The target is an acyl carrier protein from Stenotrophomonas: MKGNLRERDALSPTGFYDQYYADSGLDQEIVGELLEHVADELRLPSGKLRPGDRFSKELSPGEAHSWDSGYGVLIFELQSLARKRGIAVDRRVDSLDDYIRIMAGIY

The starting binder is an antibody Fv: VH: QVQLVQSGAEVKKPGASVKVSCKASGYTSIFNFFHWVRQAPGQGLEWMGYIFANIDLTKYNEKFKGKATMTSDTSASTAYMELSSLRSDDTAVYYCARDGGFYNRSLGYWGQGTTVTVSS VL: DIVMTQSPSTLSASVGDRVTITCKASQSVKMRLAWYQQKPGKAPKLLISDATNLQSGVPSRFSGSGSGTEFTLTISSLQPDDFATYFCQQRFDYPWTFGQGTKLEIK

Predicted starting complex, target first:
Amino acid sequence: MKGNLRERDALSPTGFYDQYYADSGLDQEIVGELLEHVADELRLPSGKLRPGDRFSKELSPGEAHSWDSGYGVLIFELQSLARKRGIAVDRRVDSLDDYIRIMAGIY
Amino acid sequence: QVQLVQSGAEVKKPGASVKVSCKASGYTSIFNFFHWVRQAPGQGLEWMGYIFANIDLTKYNEKFKGKATMTSDTSASTAYMELSSLRSDDTAVYYCARDGGFYNRSLGYWGQGTTVTVSS
Amino acid sequence: DIVMTQSPSTLSASVGDRVTITCKASQSVKMRLAWYQQKPGKAPKLLISDATNLQSGVPSRFSGSGSGTEFTLTISSLQPDDFATYFCQQRFDYPWTFGQGTKLEIK
């Protein structure tokens, strides 16, 4: 999994948006902030992430990480924000794209 | 323009408490992290922790647990840090800071600092 | 805690000089390193994020390099406005930590 990320060309946040979200109707700044937040929490290079990457596979640390960081924190934040806004999250957050689209809908 | 405006200087006696405020304006990120950084006279910078105001989630530098309490009022775009049981070695400038937004997670915006003086 | 050690602690230089300031981390922080400038009585100012990313409004004579455990801030041609204290800071792991600072003085 880590080797796949290392082999990718790095994208700028604008390059990531232009390539994967230009026709999505989602705000470019929101998508960029969500990408950077995931990368920070997972300690991964943001330019190497792709929408189809799964938290259990490509985005997995490969080494044990505490559940008080990484994916657990991202999901806790998403669920807490959704609850504060009265929004039901009724689907799984399996991929980066899932995270981005659900979080963008909360904002 | 992004501004972080902090409350004014405080002079306190040992054993007292102080509450410093930090009001943000013009900040447009969807993530409302307020960081606090300490600088003792003539010394370097120490990260004290943050509050993620969106959900009131705090992360403290262990050194300041029990000393600092971070809170926020999102309706007023304001973060607070309370220092308890003040001692002379709590004398410092206390900064609030926020990331640069978008894709800049380093601390791009800083308040002017609040000087807290604890006279022995 | 990750210890950030700067060298030198004090640097005397003349206008026009090329100066370098080094920051060493006690363990890898990958690229999650920032440089700040601080003048007396003022808040720190972010110069460089993620080891190499020059911030908007910062003169191009400033540059950052390095990764992992060793990082360098370079000022290619020192100007009068550059005399200040410089701090590196890692944001790889909590607690975030700063270097002890490098004071850059007029010779």

Binder residues carry H: or L: for the heavy or light chain, numbered sequentially along each; target residues have no prefix. The site is mostly helical. Ile30, Leu34, Leu81 and Tyr107 offer hydrophobic surface, alongside His37, Arg43 and the acidic Glu33, Glu36, Asp40, Glu41 and Glu77. Every structure and binding outcome here comes from computation rather than experiment.

In CDR-H3, H:Arg105 forms a salt bridge with Asp40 and a hydrogen bond with His37. What should we expect from H:Arg105→Asn?

Prediction: binding is likely impaired relative to the parent, the best design so far. No reliable bound structure emerges, but a short, neutral asparagine cannot preserve the charge pair.

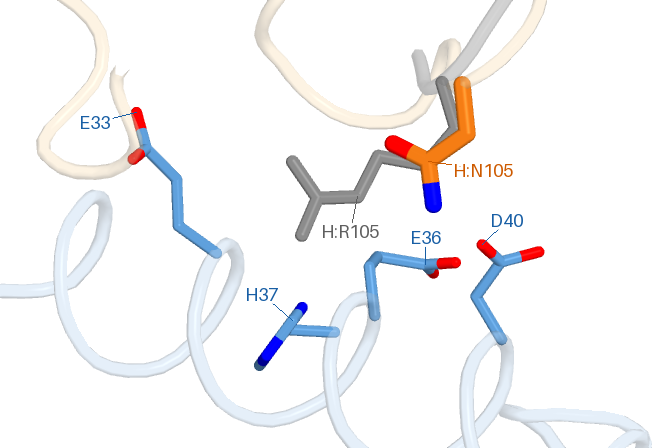
H:Arg105→Asn near His37 and Asp40, with the old side chain gray, the new one orange and target residues blue. Dashes in these pictures mark polar contacts in a single prediction; only those that persist from model to model count as bonds in the text.

H:Ile30 in CDR-H1 nestles against the target's Ile30, Glu33, Leu34 and Tyr107. Does H:Ile30→Lys retain, exceed or fall short of the parent's binding?

Prediction: it falls far short. The variant's placement is uncertain; burying a charge among these largely hydrophobic neighbors is probably costly.

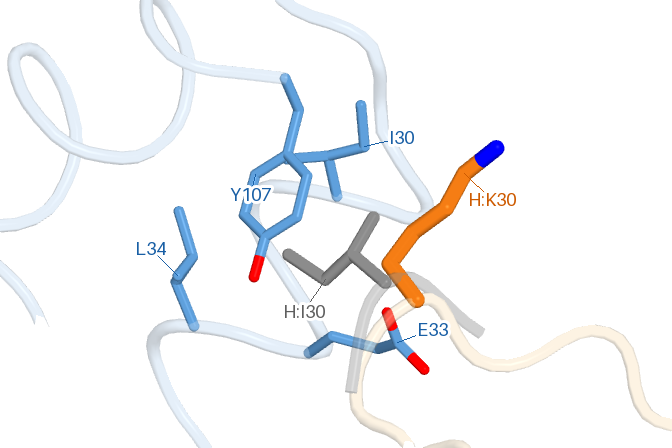
H:Ile30→Lys beside target Ile30, Leu34 and Tyr107.

H:Asn54 in CDR-H2 touches Leu81 and hydrogen-bonds to Tyr107 and Lys84, while H:Phe102 in CDR-H3 contacts Glu29 and Glu33. Would H:Asn54→Asp with H:Phe102→Tyr bind better or worse?

Prediction: far better, and this variant becomes the parent. The aspartate keeps only the backbone hydrogen bond to Lys84, and the tyrosine spreads across Pro13, Glu29, Gly32 and Glu33. Broader packing or a negative charge near Lys84 could help, but neither mutation can be credited alone.

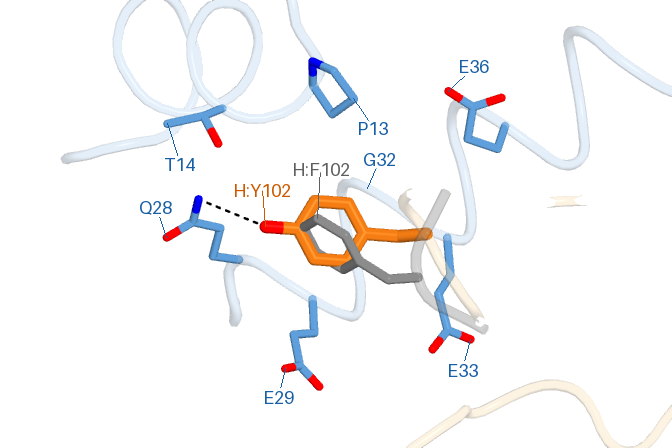
H:Phe102→Tyr among Pro13, Glu29, Gly32 and Glu33.

L:Phe92 in CDR-L3 lies against Arg43 and hydrogen-bonds to it through the backbone. Suppose L:Phe92→Ala is introduced: what happens to binding?

Prediction: it probably weakens. The backbone bond survives and H:Lys59 gains a salt bridge to Asp68, but the packing on Arg43 disappears. The flat ring seems to give arginine a surface that a methyl group cannot.

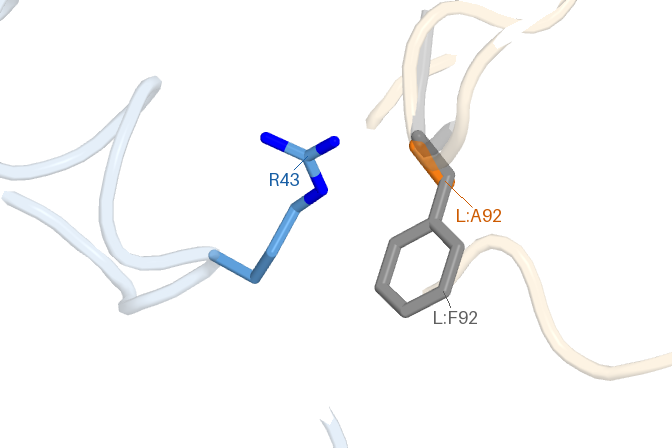
L:Phe92→Ala next to Arg43.

In CDR-H1, H:Ser29 hydrogen-bonds to Glu33 and H:Ile30 covers the patch around Leu34. What is the expected outcome of H:Ser29→Met with H:Ile30→Thr?

Prediction: binding is likely much impaired. There is no dependable pose to inspect, but methionine lacks serine's hydroxyl, and threonine is smaller and more polar than isoleucine. Either could hurt.

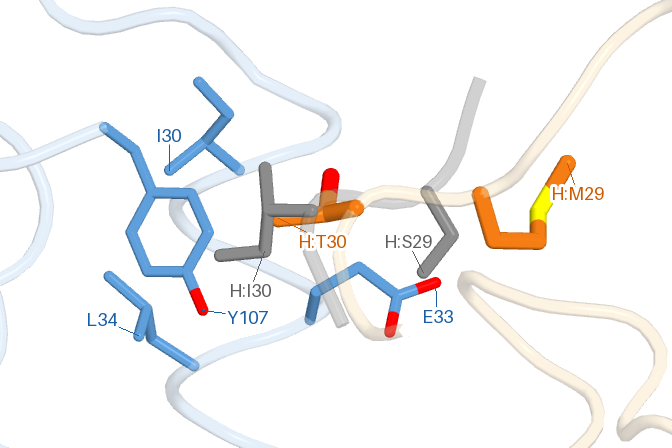
H:Ser29→Met and H:Ile30→Thr near Glu33, Leu34 and Tyr107.

Next to H:Ile30 on that patch, H:Phe31 contacts Glu33, Leu34, His37 and Met103. Does H:Ile30→Leu with H:Phe31→Arg match, beat or trail the parent?

Prediction: it trails by a wide margin. With the bound geometry unresolved, the cause could be leucine's different branching, arginine's charge near hydrophobic residues, or both.

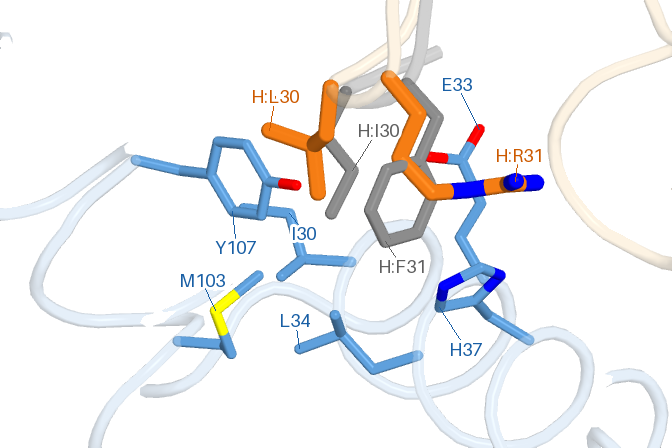
H:Ile30→Leu and H:Phe31→Arg facing Leu34, His37, Met103 and Tyr107.

Would H:Phe31→Lys alone, replacing the ring that meets Leu34, His37 and Met103, bind better or worse?

Prediction: far worse. The variant cannot be placed reliably. Nearby Glu33 apparently does not compensate for bringing a flexible, charged chain to this surface.

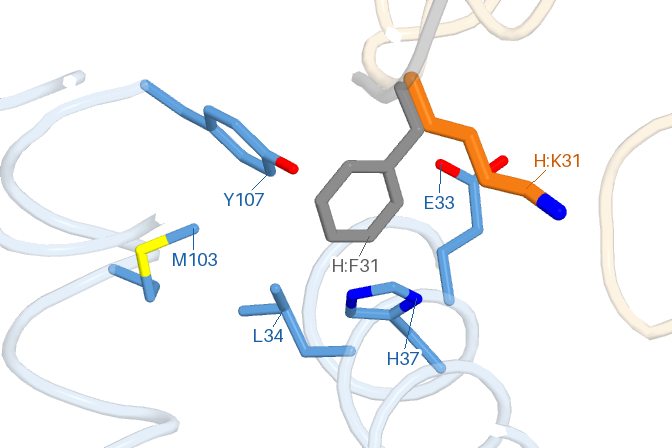
H:Phe31→Lys near Glu33, Leu34, His37 and Met103.

Suppose the same ring gives way to a small hydrophobic group, as in H:Phe31→Val. What happens?

Prediction: binding probably weakens greatly. No trustworthy pose results, which suggests that this parent relies on the ring's reach as well as its nonpolar character.

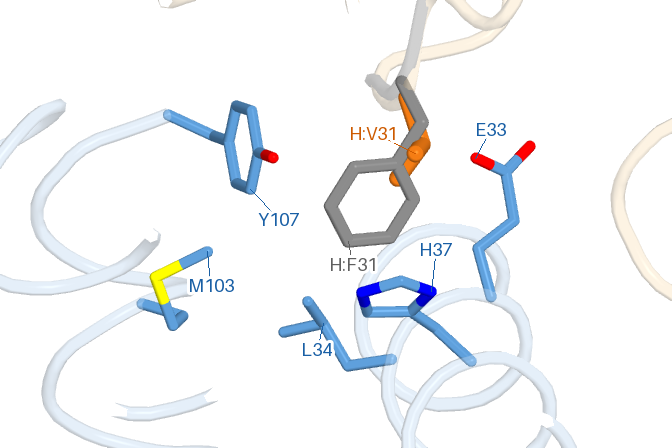
H:Phe31→Val beside Leu34, His37 and Met103.

H:Phe33 in CDR-H1 rests on His37. How should H:Phe33→Arg compare with the parent?

Prediction: binding is likely improved, and the mutation is carried forward. Arginine forms salt bridges with Glu41 and Glu77, plausibly satisfying acids that phenylalanine leaves unpaired. H:Phe52 and H:Tyr103 gain some packing, while H:Tyr102 loses some.

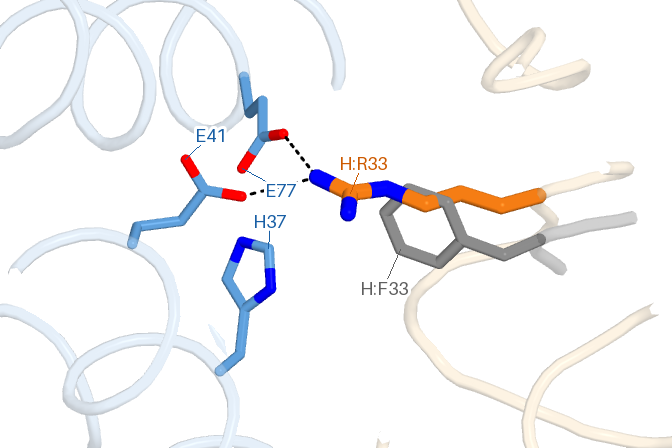
H:Phe33→Arg with His37, Glu41 and Glu77.

L:Lys30 in CDR-L1 only grazes Arg43. Does L:Lys30→Asp retain, exceed or fall short of the parent's binding?

Prediction: it exceeds it and becomes the new parent. Aspartate also makes little contact, so direct interactions do not explain the gain; replacing repulsion from Arg43 with attraction may. Elsewhere, L:Tyr94 gains a hydrogen bond to Glu41, L:Asp93 packs against Arg43 and H:Leu57 against Glu77, while a few heavy-chain contacts lapse.

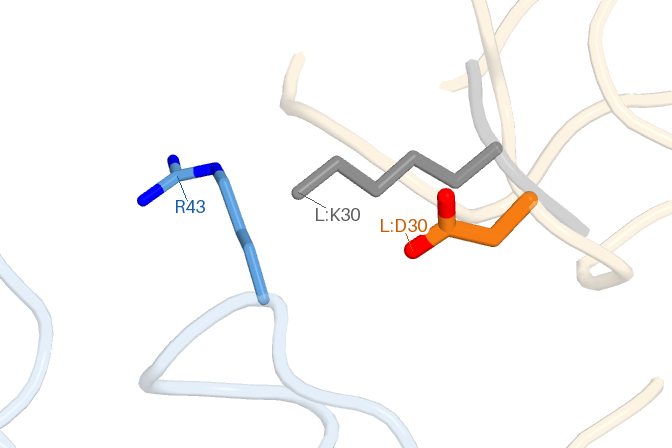
L:Lys30→Asp near Arg43.

In this parent, H:Arg105 touches Glu36, hydrogen-bonds to His37 and pairs with Asp40. Would H:Arg105→Asn bind better or worse here?

Prediction: worse. Asparagine hydrogen-bonds to Asp40, probably an incomplete substitute for the salt bridge. Both H:Arg33 and L:Tyr94 also lose their bonds to Glu41.

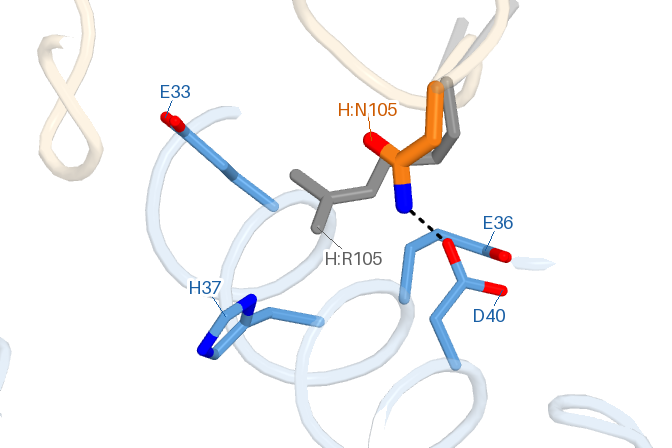
H:Arg105→Asn beside Glu36, His37 and Asp40.

H:Phe31 still meets Glu33, Leu34, His37 and Met103, and H:Tyr102 leans on Glu29. Suppose H:Phe31→Arg and H:Tyr102→Ala come together: what follows?

Prediction: binding probably weakens. Arginine keeps only Glu33, while alanine touches Glu29 and Glu33. Lost packing on Leu34 and Met103 is a plausible cause, though the two mutations' effects cannot be separated.

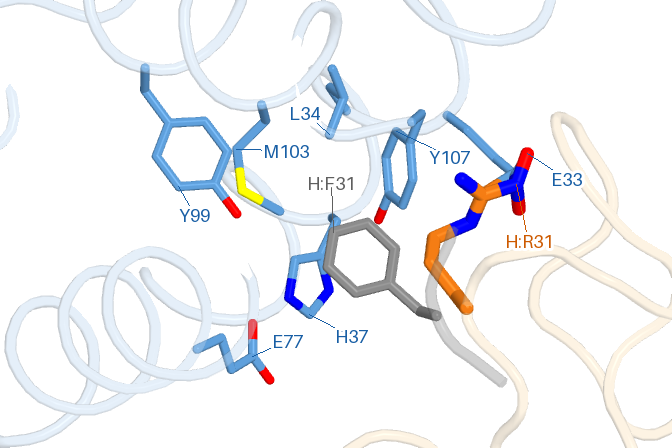
H:Phe31→Arg among Glu33, Leu34, His37 and Met103.

H:Ile30 sits on the hydrophobic patch with its backbone bonded to Glu33, and L:Arg91 in CDR-L3 pairs with Asp40. What should we expect from H:Ile30→Trp with L:Arg91→Leu?

Prediction: binding is likely severely impaired. Tryptophan reaches Leu34, Met103 and Tyr107 but leaves the target's Ile30 and Glu33. Leucine finds no lasting contact, and H:Arg105 loses its hydrogen bond to His37. Excess bulk and the missing salt bridge may both contribute.

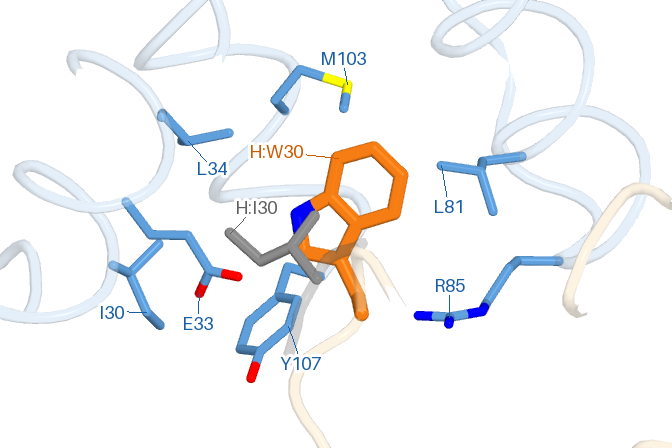
H:Ile30→Trp near target Ile30, Leu34, Met103 and Tyr107.

H:Phe52 in CDR-H2 lies against Glu77 and Leu81. Does H:Phe52→His match, beat or trail the parent?

Prediction: it trails. Histidine only brushes those residues, suggesting that its smaller, more polar ring covers them poorly.

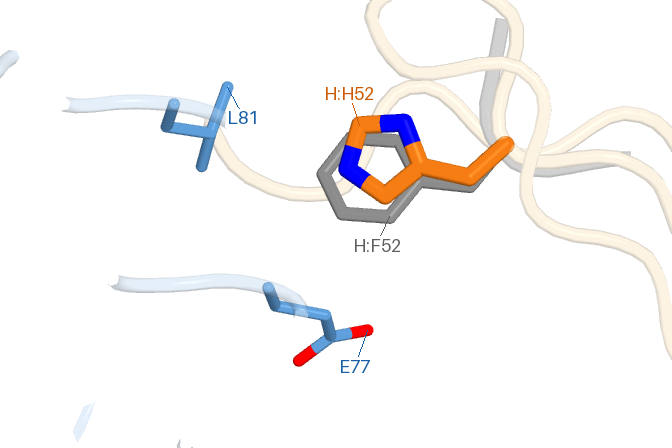
H:Phe52→His beside Glu77 and Leu81.

H:Arg33 now pairs with Glu41, and H:Arg105 engages Glu36, His37 and Asp40. Would H:Arg33→Lys with H:Arg105→Ile bind better or worse?

Prediction: worse. Lysine scarcely reaches His37, and isoleucine touches only Glu36. Losing both salt bridges probably outweighs new contacts elsewhere in CDR-H3, though each mutation's share is unknown.

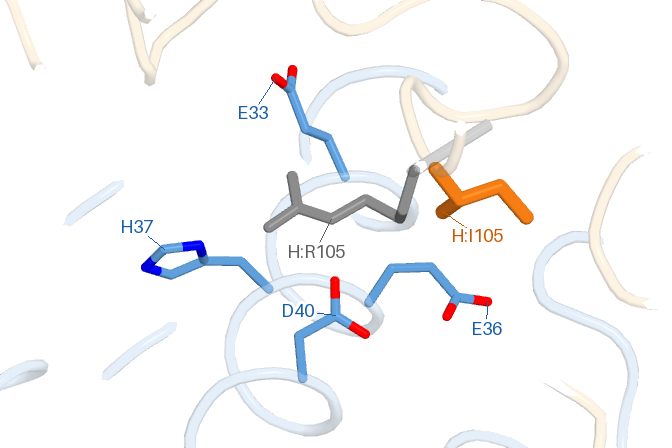
H:Arg105→Ile near Glu36, His37 and Asp40.

Suppose H:Phe31→Val is made in the current parent, removing the ring from Glu33, Leu34, His37 and Met103. What happens to binding?

Prediction: probably little change, and the parent stays. Valine touches Glu33 and His37, and both it and H:Tyr102 gain backbone hydrogen bonds to Glu33, although H:Arg105 loses its bonds to His37 and Asp40. The contacts do not clearly explain why the earlier penalty vanishes; H:Arg33 and L:Asp30 may make the interface less dependent on the ring.

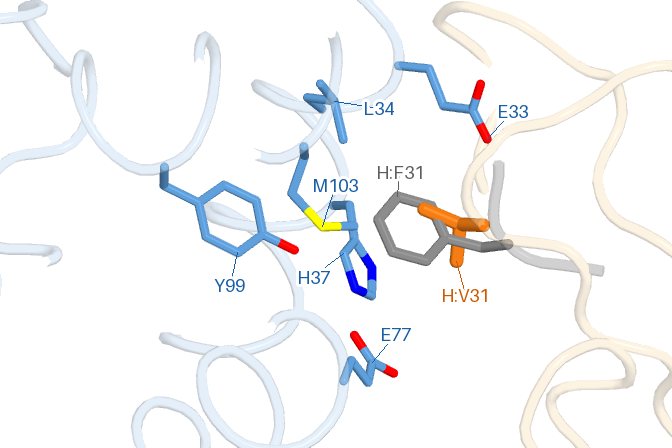
H:Phe31→Val with Glu33, Leu34, His37 and Met103.

The best design, predicted to bind far better than the start, carries H:Phe33→Arg, H:Asn54→Asp, H:Phe102→Tyr and L:Lys30→Asp: VH: QVQLVQSGAEVKKPGASVKVSCKASGYTSIFNRFHWVRQAPGQGLEWMGYIFADIDLTKYNEKFKGKATMTSDTSASTAYMELSSLRSDDTAVYYCARDGGYYNRSLGYWGQGTTVTVSS VL: DIVMTQSPSTLSASVGDRVTITCKASQSVDMRLAWYQQKPGKAPKLLISDATNLQSGVPSRFSGSGSGTEFTLTISSLQPDDFATYFCQQRFDYPWTFGQGTKLEIK

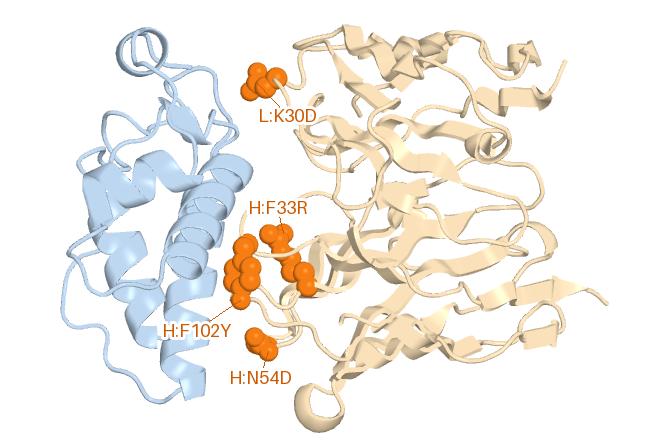
The final complex, with the target pale blue, the binder pale orange and side chains that differ from the start as orange spheres.

Against this target, the predictions favor well-fitted hydrophobic side chains: H:Ile30 on Ile30, Leu34 and Tyr107, H:Phe31 on Leu34 and Met103, and H:Phe52 on Leu81. They also favor partners for the acids, with H:Arg33 at Glu41, H:Arg105 joining L:Arg32 and L:Arg91 at Asp40, and H:Ser29 at Glu33. Around Arg43, they prefer the ring of L:Phe92 and an acidic L:Asp30, alongside L:Asp93. H:Asp54 and H:Tyr102 are supported as a pair.

The predictions disfavor positive charge in place of H:Ile30 or H:Phe31, smaller side chains in place of H:Phe52 or L:Phe92, and removal of the arginine salt bridges. Every variant replacing H:Ile30 fares far worse, although most carry a second mutation. Valine stands in for H:Phe31 only in the later parent, so a mutation is best judged in the design that will carry it.